# Reading a nanobody interface on an archaeal DUF309 protein

The target is a DUF309 domain-containing protein from Archaea: MAPLGMSDDELWRAALRHHNACDYHEAHELFEDLWLELGNRADKDIVQALAQADALAVHLETGNLRAAQRLMRQLPQLAAALPDAWRGAELRPLREWVGTVGATIPPQGDVPPAERRPPPSIGERSG

The starting binder is a 124-residue nanobody: QVQLQESGGGLVQAGGSLRLSCTVSGRTPSNYVLGWFRQAAGKGREFVAAMRVESGRTYHTDSVKGRFTISKDSAKNTMYLQMNSLKPEDTAVYYCAHMDAYSFIFTVEGVDNWGQGTQVTVSS

Predicted starting complex, target first:
Amino acid sequence: MAPLGMSDDELWRAALRHHNACDYHEAHELFEDLWLELGNRADKDIVQALAQADALAVHLETGNLRAAQRLMRQLPQLAAALPDAWRGAELRPLREWVGTVGATIPPQGDVPPAERRPPPSIGERSG
Amino acid sequence: QVQLQESGGGLVQAGGSLRLSCTVSGRTPSNYVLGWFRQAAGKGREFVAAMRVESGRTYHTDSVKGRFTISKDSAKNTMYLQMNSLKPEDTAVYYCAHMDAYSFIFTVEGVDNWGQGTQVTVSS
Repeated sequence: MAPLGMSDDELWRAALRHHNACDYHEAHELFEDLWLELGNRADKDIVQALAQADALAVHLETGNLRAAQRLMRQLPQLAAALPDAWRGAELRPLREWVGTVGATIPPQGDVPPAERRPPPSIGERSG
Repeated sequence: QVQLQESGGGLVQAGGSLRLSCTVSGRTPSNYVLGWFRQAAGKGREFVAAMRVESGRTYHTDSVKGRFTISKDSAKNTMYLQMNSLKPEDTAVYYCAHMDAYSFIFTVEGVDNWGQGTQVTVSS
């Protein structure tokens, strides 16, 4: 169910704007709203990967490393399956970010100290 | 340290209603999500409904939309699931779930604390 009056495209564009403004909490919630509205599994998996990547960004920023570890149970596989582009946006940089940053987060146990960069912006495909 | 206690399950005829309760105790962050998942015999747990406690925003899976309503009594730290127009397909153990605000709330991997579950059985 979309929020009142928002189409799938409006949700998608709003989520991207918040992600690109580094507002990962709001972007995460908008991707969750979009996930509920989509009807096919492949699209839902893409949006779940995006929502979880933004959630990971929040947890790394706030130091909630156990929540980050919980996300790593699914996120690497979802992100690895992201297409290079979807709905007019380039997703390869985000897929690579999850792979790079995720490798620094063991699936359980203590998380080693490391400086981790935030996710890249999600840009439009040229044209 | 979050503890969740469900109540309100039982046996009901198709078309009937039940109200489930989930009382939250222990330490919680100021912003979190409470939800309901259910598990039918031989199946995995699946998302039913959730509420973000700070904003009051609610979410429902398609199969319960219009029939189930999630609400909260903030004074009692209790979340409710009003289940109307029950169908035999709603038969399951219903679990209250606590999730942090920055998880993916529609899958079991996002849940950080579970209740013990309450059985709902809808006879045809």

The site lies on the target's helices. Glu29, Glu32 and Asp33 form an acidic patch beside the hydrophobic Trp35 and Leu36. His25, Ala55, Val58 and His59 offer a mixed surface of rings and small nonpolar groups, while Arg70, Arg73 and Gln74 make a polar flank. The nanobody meets them with its CDR2 and CDR3 loops.

Residues are numbered sequentially along each chain, without an antibody numbering scheme. Each variant is built on the best design so far and compared with it. All structures and binding changes here come from computation, not measurement.

## The CDR loops and the acidic patch

What happens with Asn31Val in CDR1 and Arg52Thr in CDR2? The variant is predicted to bind worse. Binder Asn31 has no consistent partner, but Arg52 forms salt bridges with target Glu29 and Glu32, which a short, neutral threonine cannot replace. That is a plausible cause, though the mutations come together and the variant's placement is too uncertain to interpret.

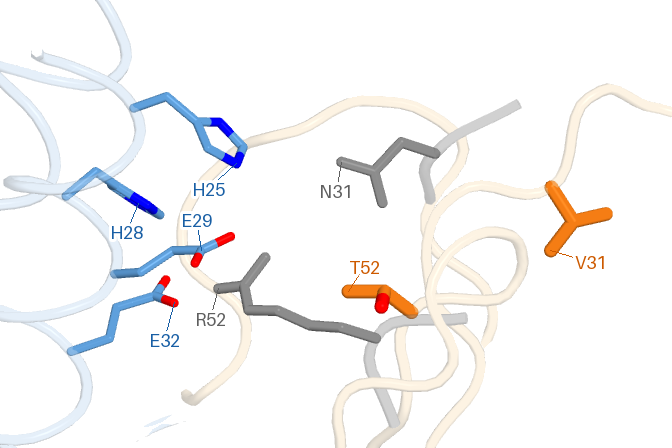
Arg52Thr and Asn31Val, with old side chains in gray, new ones in orange, and target His25, His28, Glu29 and Glu32 in blue. Throughout, dashed lines are the polar contacts of just the one model drawn; a bond that most other predictions lack is treated as absent in the text.

How about Tyr102Gln with Ile105Arg, both in CDR3? This pair is expected to reduce affinity sharply. Binder Tyr102 rests against target His25, Ala55, Val58 and His59, while Ile105 lies against target Glu32 and hydrogen bonds to it through the backbone. Flexible polar replacements may fit these surfaces poorly, but no reliable structure emerges, and neither mutation can be singled out.

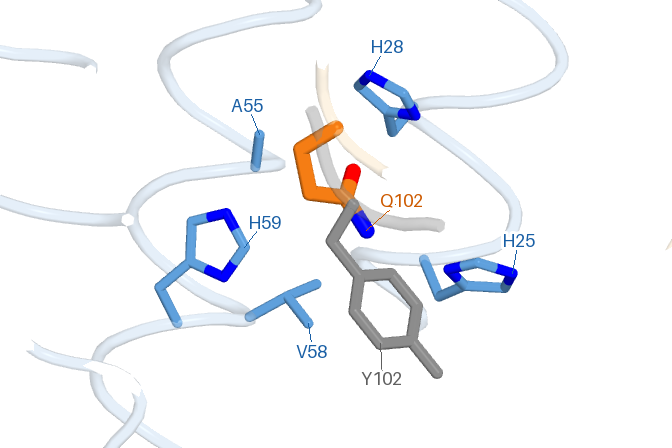
Tyr102Gln beside target His25, His28, Ala55, Val58 and His59.

What does Tyr59Arg do in CDR2? The variant is predicted to bind far more tightly and becomes the best design so far. The tyrosine only leans on target Leu36. Arginine keeps that contact, adds salt bridges to target Glu29, Glu32 and Asp33, and hydrogen bonds to the Glu29 backbone. A long side chain with a positive tip seems well matched to clustered carboxylates, even though binder Arg52 gives up its packing on Glu29 and its bridge to Glu32.

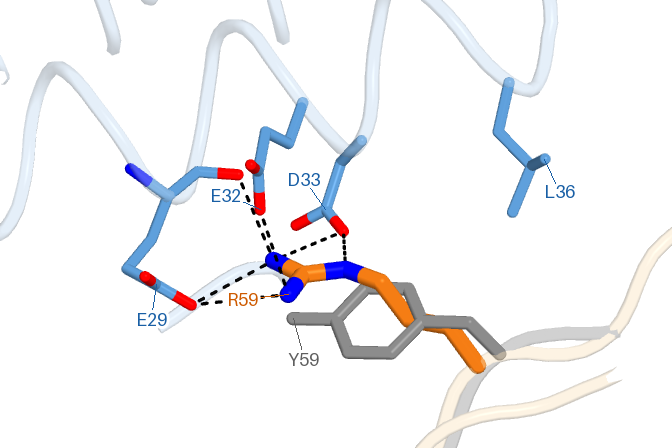
Tyr59Arg beside target Glu29, Glu32, Asp33 and Leu36.

## CDR3 along the target helices

With Arg59 carried forward, what comes of Phe104Ser? It is expected to hurt badly. The phenylalanine nestles among target Glu32, Trp35, Gln48, Ala51 and Gln52, whereas serine only grazes His28 and Glu32. Binder Ser103 and Ile105 also lose their backbone hydrogen bonds, and Phe106 parts from target Trp35. This suggests that the ring both fills space and positions the surrounding loop.

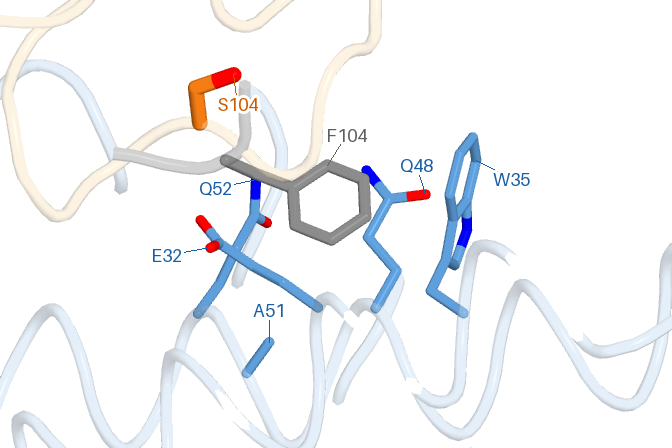
Phe104Ser with target Glu32, Trp35, Gln48, Ala51 and Gln52.

Further along the loop, how does Glu109Gly fare? It is predicted to bind more weakly. Glutamate lies against target Gln74, which glycine hardly reaches, and the backbone hydrogen bond from binder Tyr102 to target His59 disappears. Lost packing and a looser loop may outweigh the gains, which include a salt bridge from binder Asp112 to target Arg70.

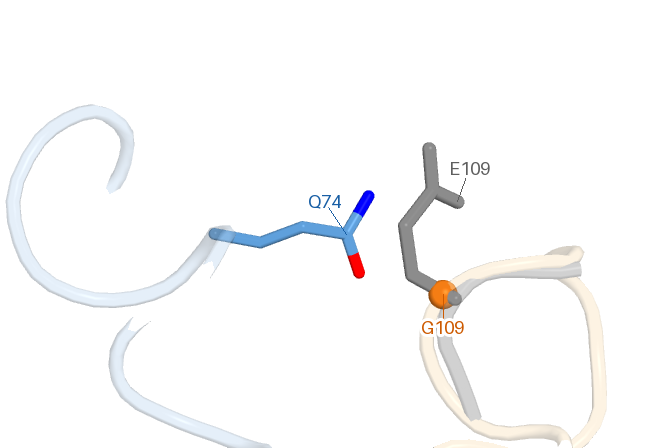
Glu109Gly next to target Gln74.

What about Thr107Tyr? Predicted affinity stays about the same, and threonine is kept. Its hydrogen bond to target Gln74 gives way to ring packing against target Trp35 and Gln48. The CDR2 arginines gain contacts with the acidic patch, while binder Tyr102 and Ser103 lose backbone hydrogen bonds, so gains and losses may cancel.

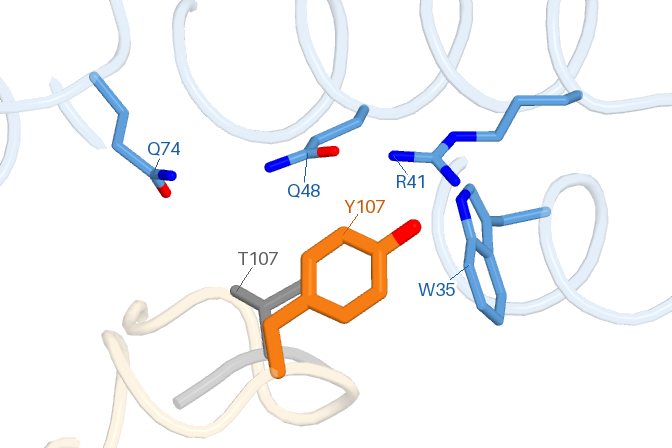
Thr107Tyr with target Trp35, Arg41, Gln48 and Gln74.

How does the interface respond to Phe106Leu? The variant is predicted to bind much worse. Leucine touches the same target residues as phenylalanine: Glu32, Trp35 and Leu36. Among the shifts elsewhere, binder Tyr102 leaves target Ala55, and binder Asp62 approaches the like-charged target Glu37. The local contacts do not explain so large a drop, though a flat ring may cover this surface better than a branched chain.

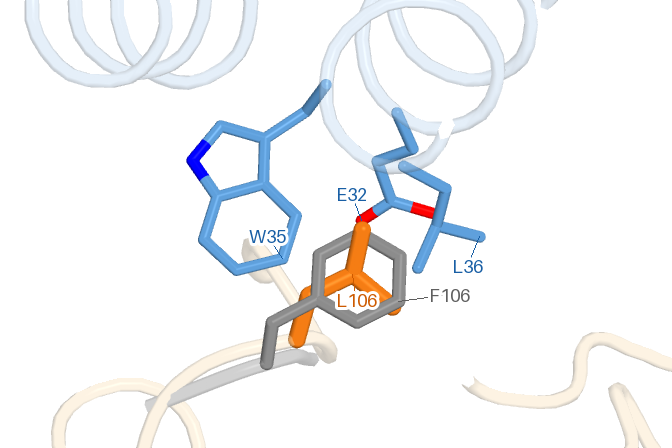
Phe106Leu against target Glu32, Trp35 and Leu36.

Near the start of CDR3, what is the effect of Asp100Glu? It is expected to make little difference and is not adopted. In the best design so far, Asp100 hydrogen bonds to target His59. The longer glutamate merely brushes target Asn64 and Ala67, suggesting that this bond contributes little.

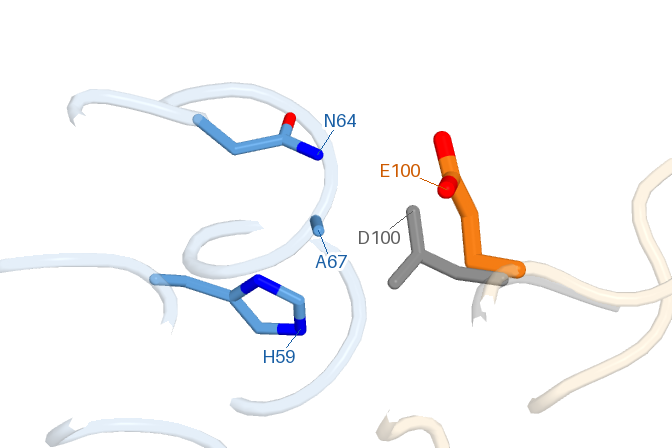
Asp100Glu near target His59, Asn64 and Ala67.

What does Phe104Met bring? It is expected to reduce affinity. Methionine keeps target Gln52 but trades the ring's other partners for target Leu71 and Gln74, and binder Ser103 and Ile105 again lose their backbone hydrogen bonds. The penalty is milder than with serine, so hydrophobic bulk may partly substitute for the ring.

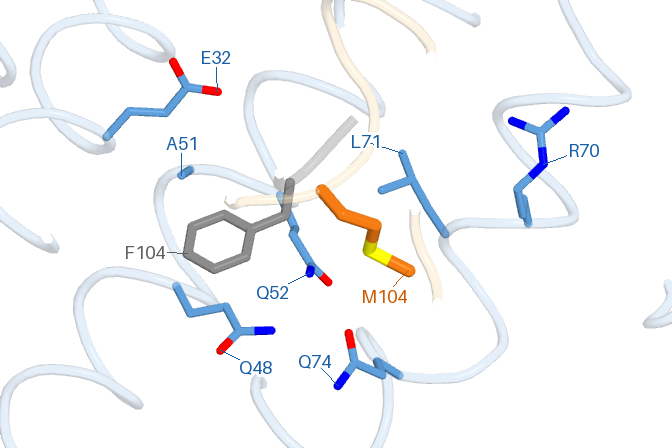
Phe104Met among target Glu32, Gln48, Ala51, Gln52, Arg70, Leu71 and Gln74.

And Phe106Ser? This variant is predicted to bind far more weakly. Serine still meets target Trp35 but loses Glu32 and Leu36, and the backbone hydrogen bonds of binder Tyr102 and Ser103 go too. A small polar group probably leaves too much of this hydrophobic surface uncovered.

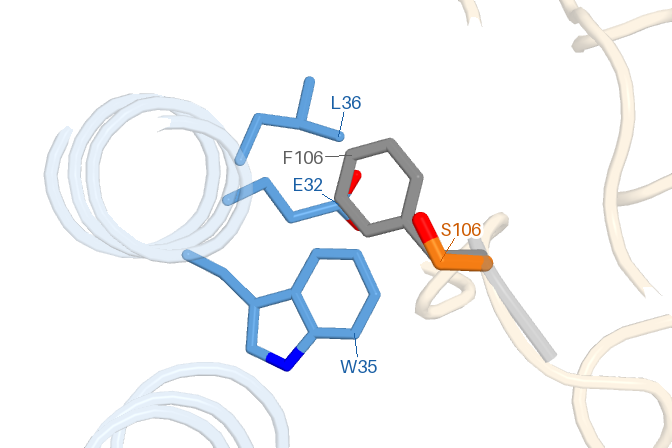
Phe106Ser with target Glu32, Trp35 and Leu36.

## The His59 surface and the CDR2 edge

What follows from Asp100Asn? Predicted binding is essentially unchanged, so aspartate stays. The neutral amide replaces the hydrogen bond to target His59 with glancing contacts to His59, Asn64 and Ala67. New salt bridges from binder Arg52 to target Glu32 and from binder Asp112 to target Arg70 could compensate, or the charge at position 100 may simply matter little.

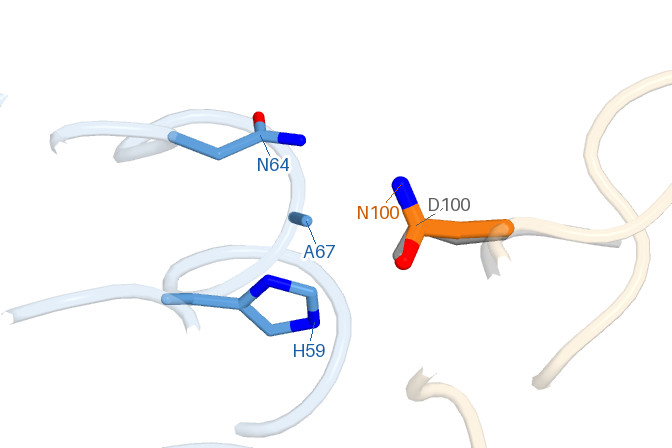
Asp100Asn near target His59, Asn64 and Ala67.

How do Arg57Glu in CDR2 and Phe106Ile in CDR3 fare together? They are expected to hurt severely. The first replaces a salt bridge to target Asp33 with a potentially repulsive charge, and the second removes the ring lying on target Glu32, Trp35 and Leu36. The variant cannot be placed with confidence. Given the earlier results at position 106, losing the ring could be enough on its own.

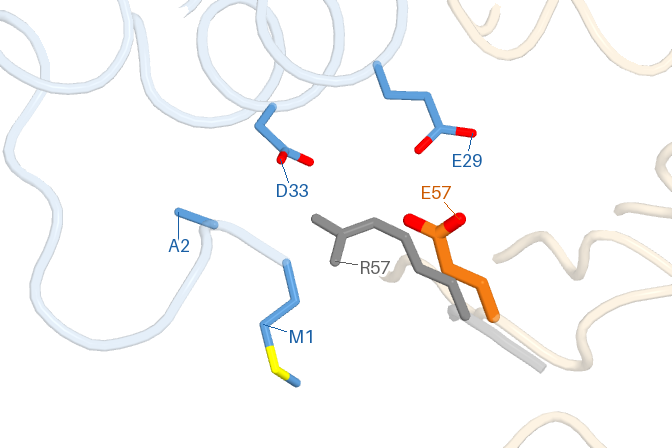
Arg57Glu with target Met1, Ala2, Glu29 and Asp33.

What happens with Asp100Gly? The variant is predicted to bind about as well and is set aside. Glycine makes no lasting contact, so the side-chain bond to target His59 is gone. Binder Tyr102 and Ser103 also lose backbone hydrogen bonds, and the contacts do not explain why this costs so little. Together with glutamate and asparagine, glycine marks position 100 as tolerant.

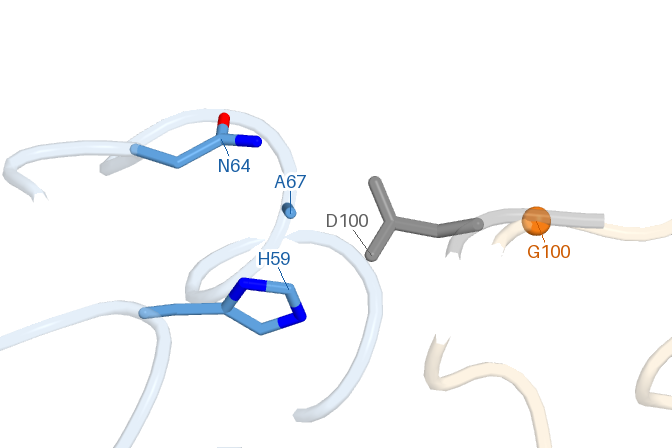
Asp100Gly near target His59, Asn64 and Ala67.

What about Tyr102Lys? It is predicted to bind worse. Lysine still lies along target His25, Val58 and His59 and preserves the backbone hydrogen bond to His59. It loses the tyrosine's hydrogen bond to His25 and its packing against Ala55, so a slender charged chain appears to be an incomplete substitute for the broad ring.

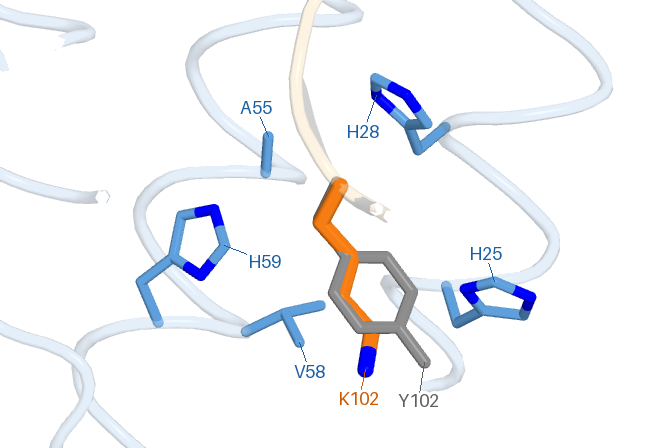
Tyr102Lys beside target His25, His28, Ala55, Val58 and His59.

What comes of pairing Arg57Pro in CDR2 with Gly110Ser in CDR3? The pair is expected to enhance affinity, and both join Arg59 in the best design so far. Proline gives up the salt bridge to target Asp33 and finds no regular partner. Position 110 shifts from skimming target Arg70 to skimming target Gln52, and binder Asp112 gains a salt bridge with Arg70.

These contacts do not readily explain the gain, since the same Asp112 bridge appears in variants that do not improve. Adding proline and replacing glycine both restrict backbone motion and might steady the loops, but neither mutation is tested alone.

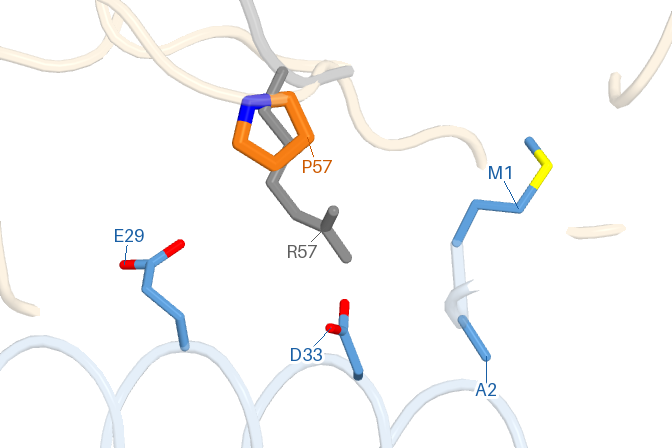
Arg57Pro with target Met1, Ala2, Glu29 and Asp33.

## The CDR3 rings and the polar flank

On this new background, what do Ser103Tyr and Phe106Tyr do? They are expected to reduce affinity greatly. Binder position 103 exchanges its backbone hydrogen bond to target His28 for packing against target Arg70 and Leu71. Tyr106 keeps the phenylalanine's partners and adds a hydrogen bond to the backbone of target Glu32. Meanwhile, binder Asp100 leaves target Ala67, and binder Glu109 loses its backbone bond to target Arg73. The added bulk may displace the loop, though either mutation could be responsible.

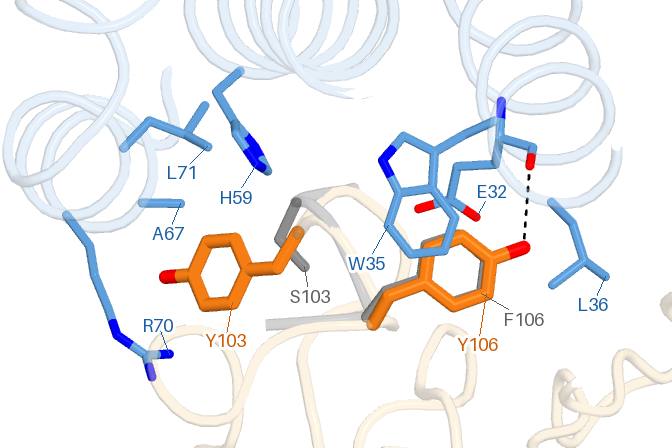
Ser103Tyr and Phe106Tyr with target Glu32, Trp35, Leu36, His59, Ala67, Arg70 and Leu71.

How about Arg52Leu together with Glu109Gly? The variant is predicted to bind more weakly. Leucine loses the salt bridge to target Glu29 and gains nothing steady in return. Glycine retains the backbone bond to target Arg73 but gives up both packing and a hydrogen bond with target Gln74. Glu109Gly was already unfavorable alone, so the share due to Arg52Leu is unclear.

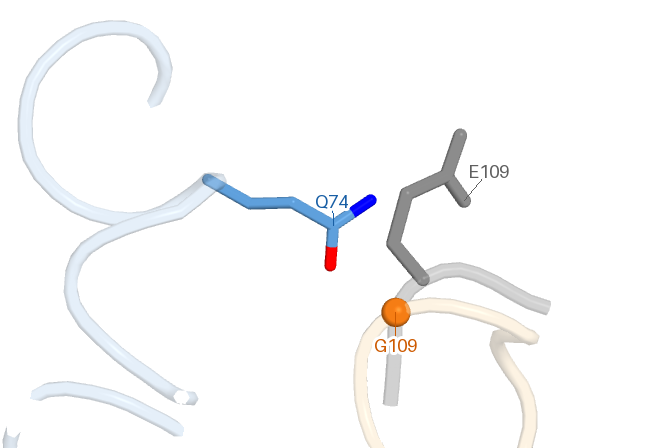
Glu109Gly beside target Gln74.

What is the effect of Tyr102Phe? It is expected to hurt. Phenylalanine keeps target His25, Val58 and the backbone bond to His59, and now rests against His59, but it loses target His28 and Ala55. The tyrosine's hydroxyl has no hydrogen bond to the target in this background, so its role may be to influence how the ring sits.

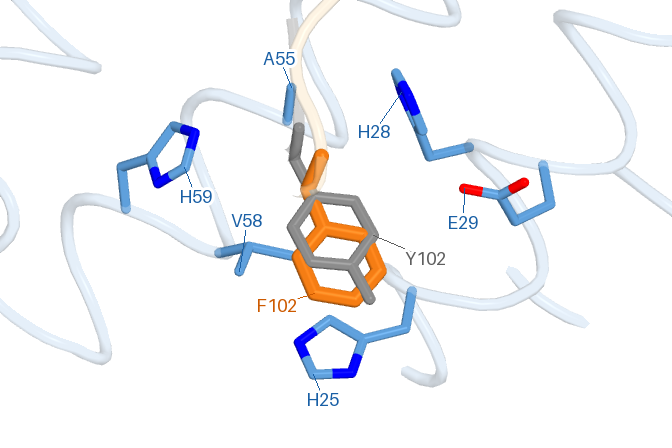
Tyr102Phe with target His25, His28, Glu29, Ala55, Val58 and His59.

## The whole interface

The best design overall carries Arg57Pro, Tyr59Arg and Gly110Ser. Its interface is modelled with confidence, and it is predicted to bind far better than the starting nanobody.

Its sequence is: QVQLQESGGGLVQAGGSLRLSCTVSGRTPSNYVLGWFRQAAGKGREFVAAMRVESGPTRHTDSVKGRFTISKDSAKNTMYLQMNSLKPEDTAVYYCAHMDAYSFIFTVESVDNWGQGTQVTVSS

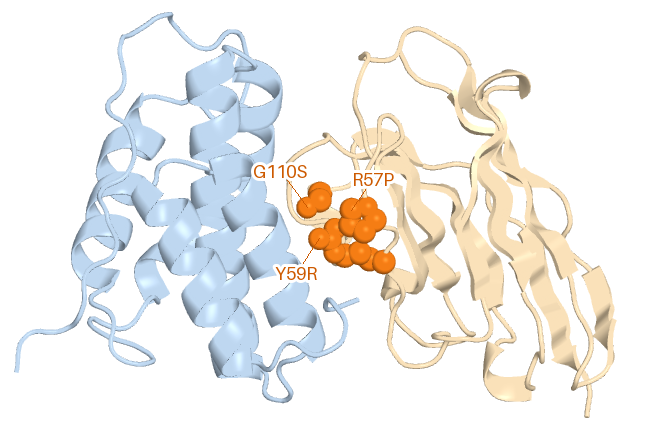
The final complex, with the target in pale blue, the binder in pale orange and the side chains that differ from the start as orange spheres.

The predictions favor a binder that meets the target's acidic patch with arginine at position 59, the only single mutation here to give a large expected gain. Binder Arg52 supports it by pairing with target Glu29, although its value is never isolated. Positive charge is not needed throughout CDR2, since Pro57 is favored when it comes with Ser110.

In CDR3, the predictions favor particular aromatic side chains: Tyr102 against target His25, Ala55 and Val58; Phe104 among target Trp35, Gln48, Ala51 and Gln52; and Phe106 over target Trp35 and Leu36. Between these rings, binder Ser103 and Ile105 supply backbone hydrogen bonds. On the polar flank, binder Glu109 is preferred over glycine beside target Gln74, and binder Asp112 pairs with target Arg70.

Binder position 100 accepts every replacement tried, and position 107 accepts tyrosine, without predicted gain. The changes to avoid are small, aliphatic or charged substitutes for the CDR3 rings. Even conservative swaps such as Tyr102Phe and Phe106Leu are expected to cost affinity.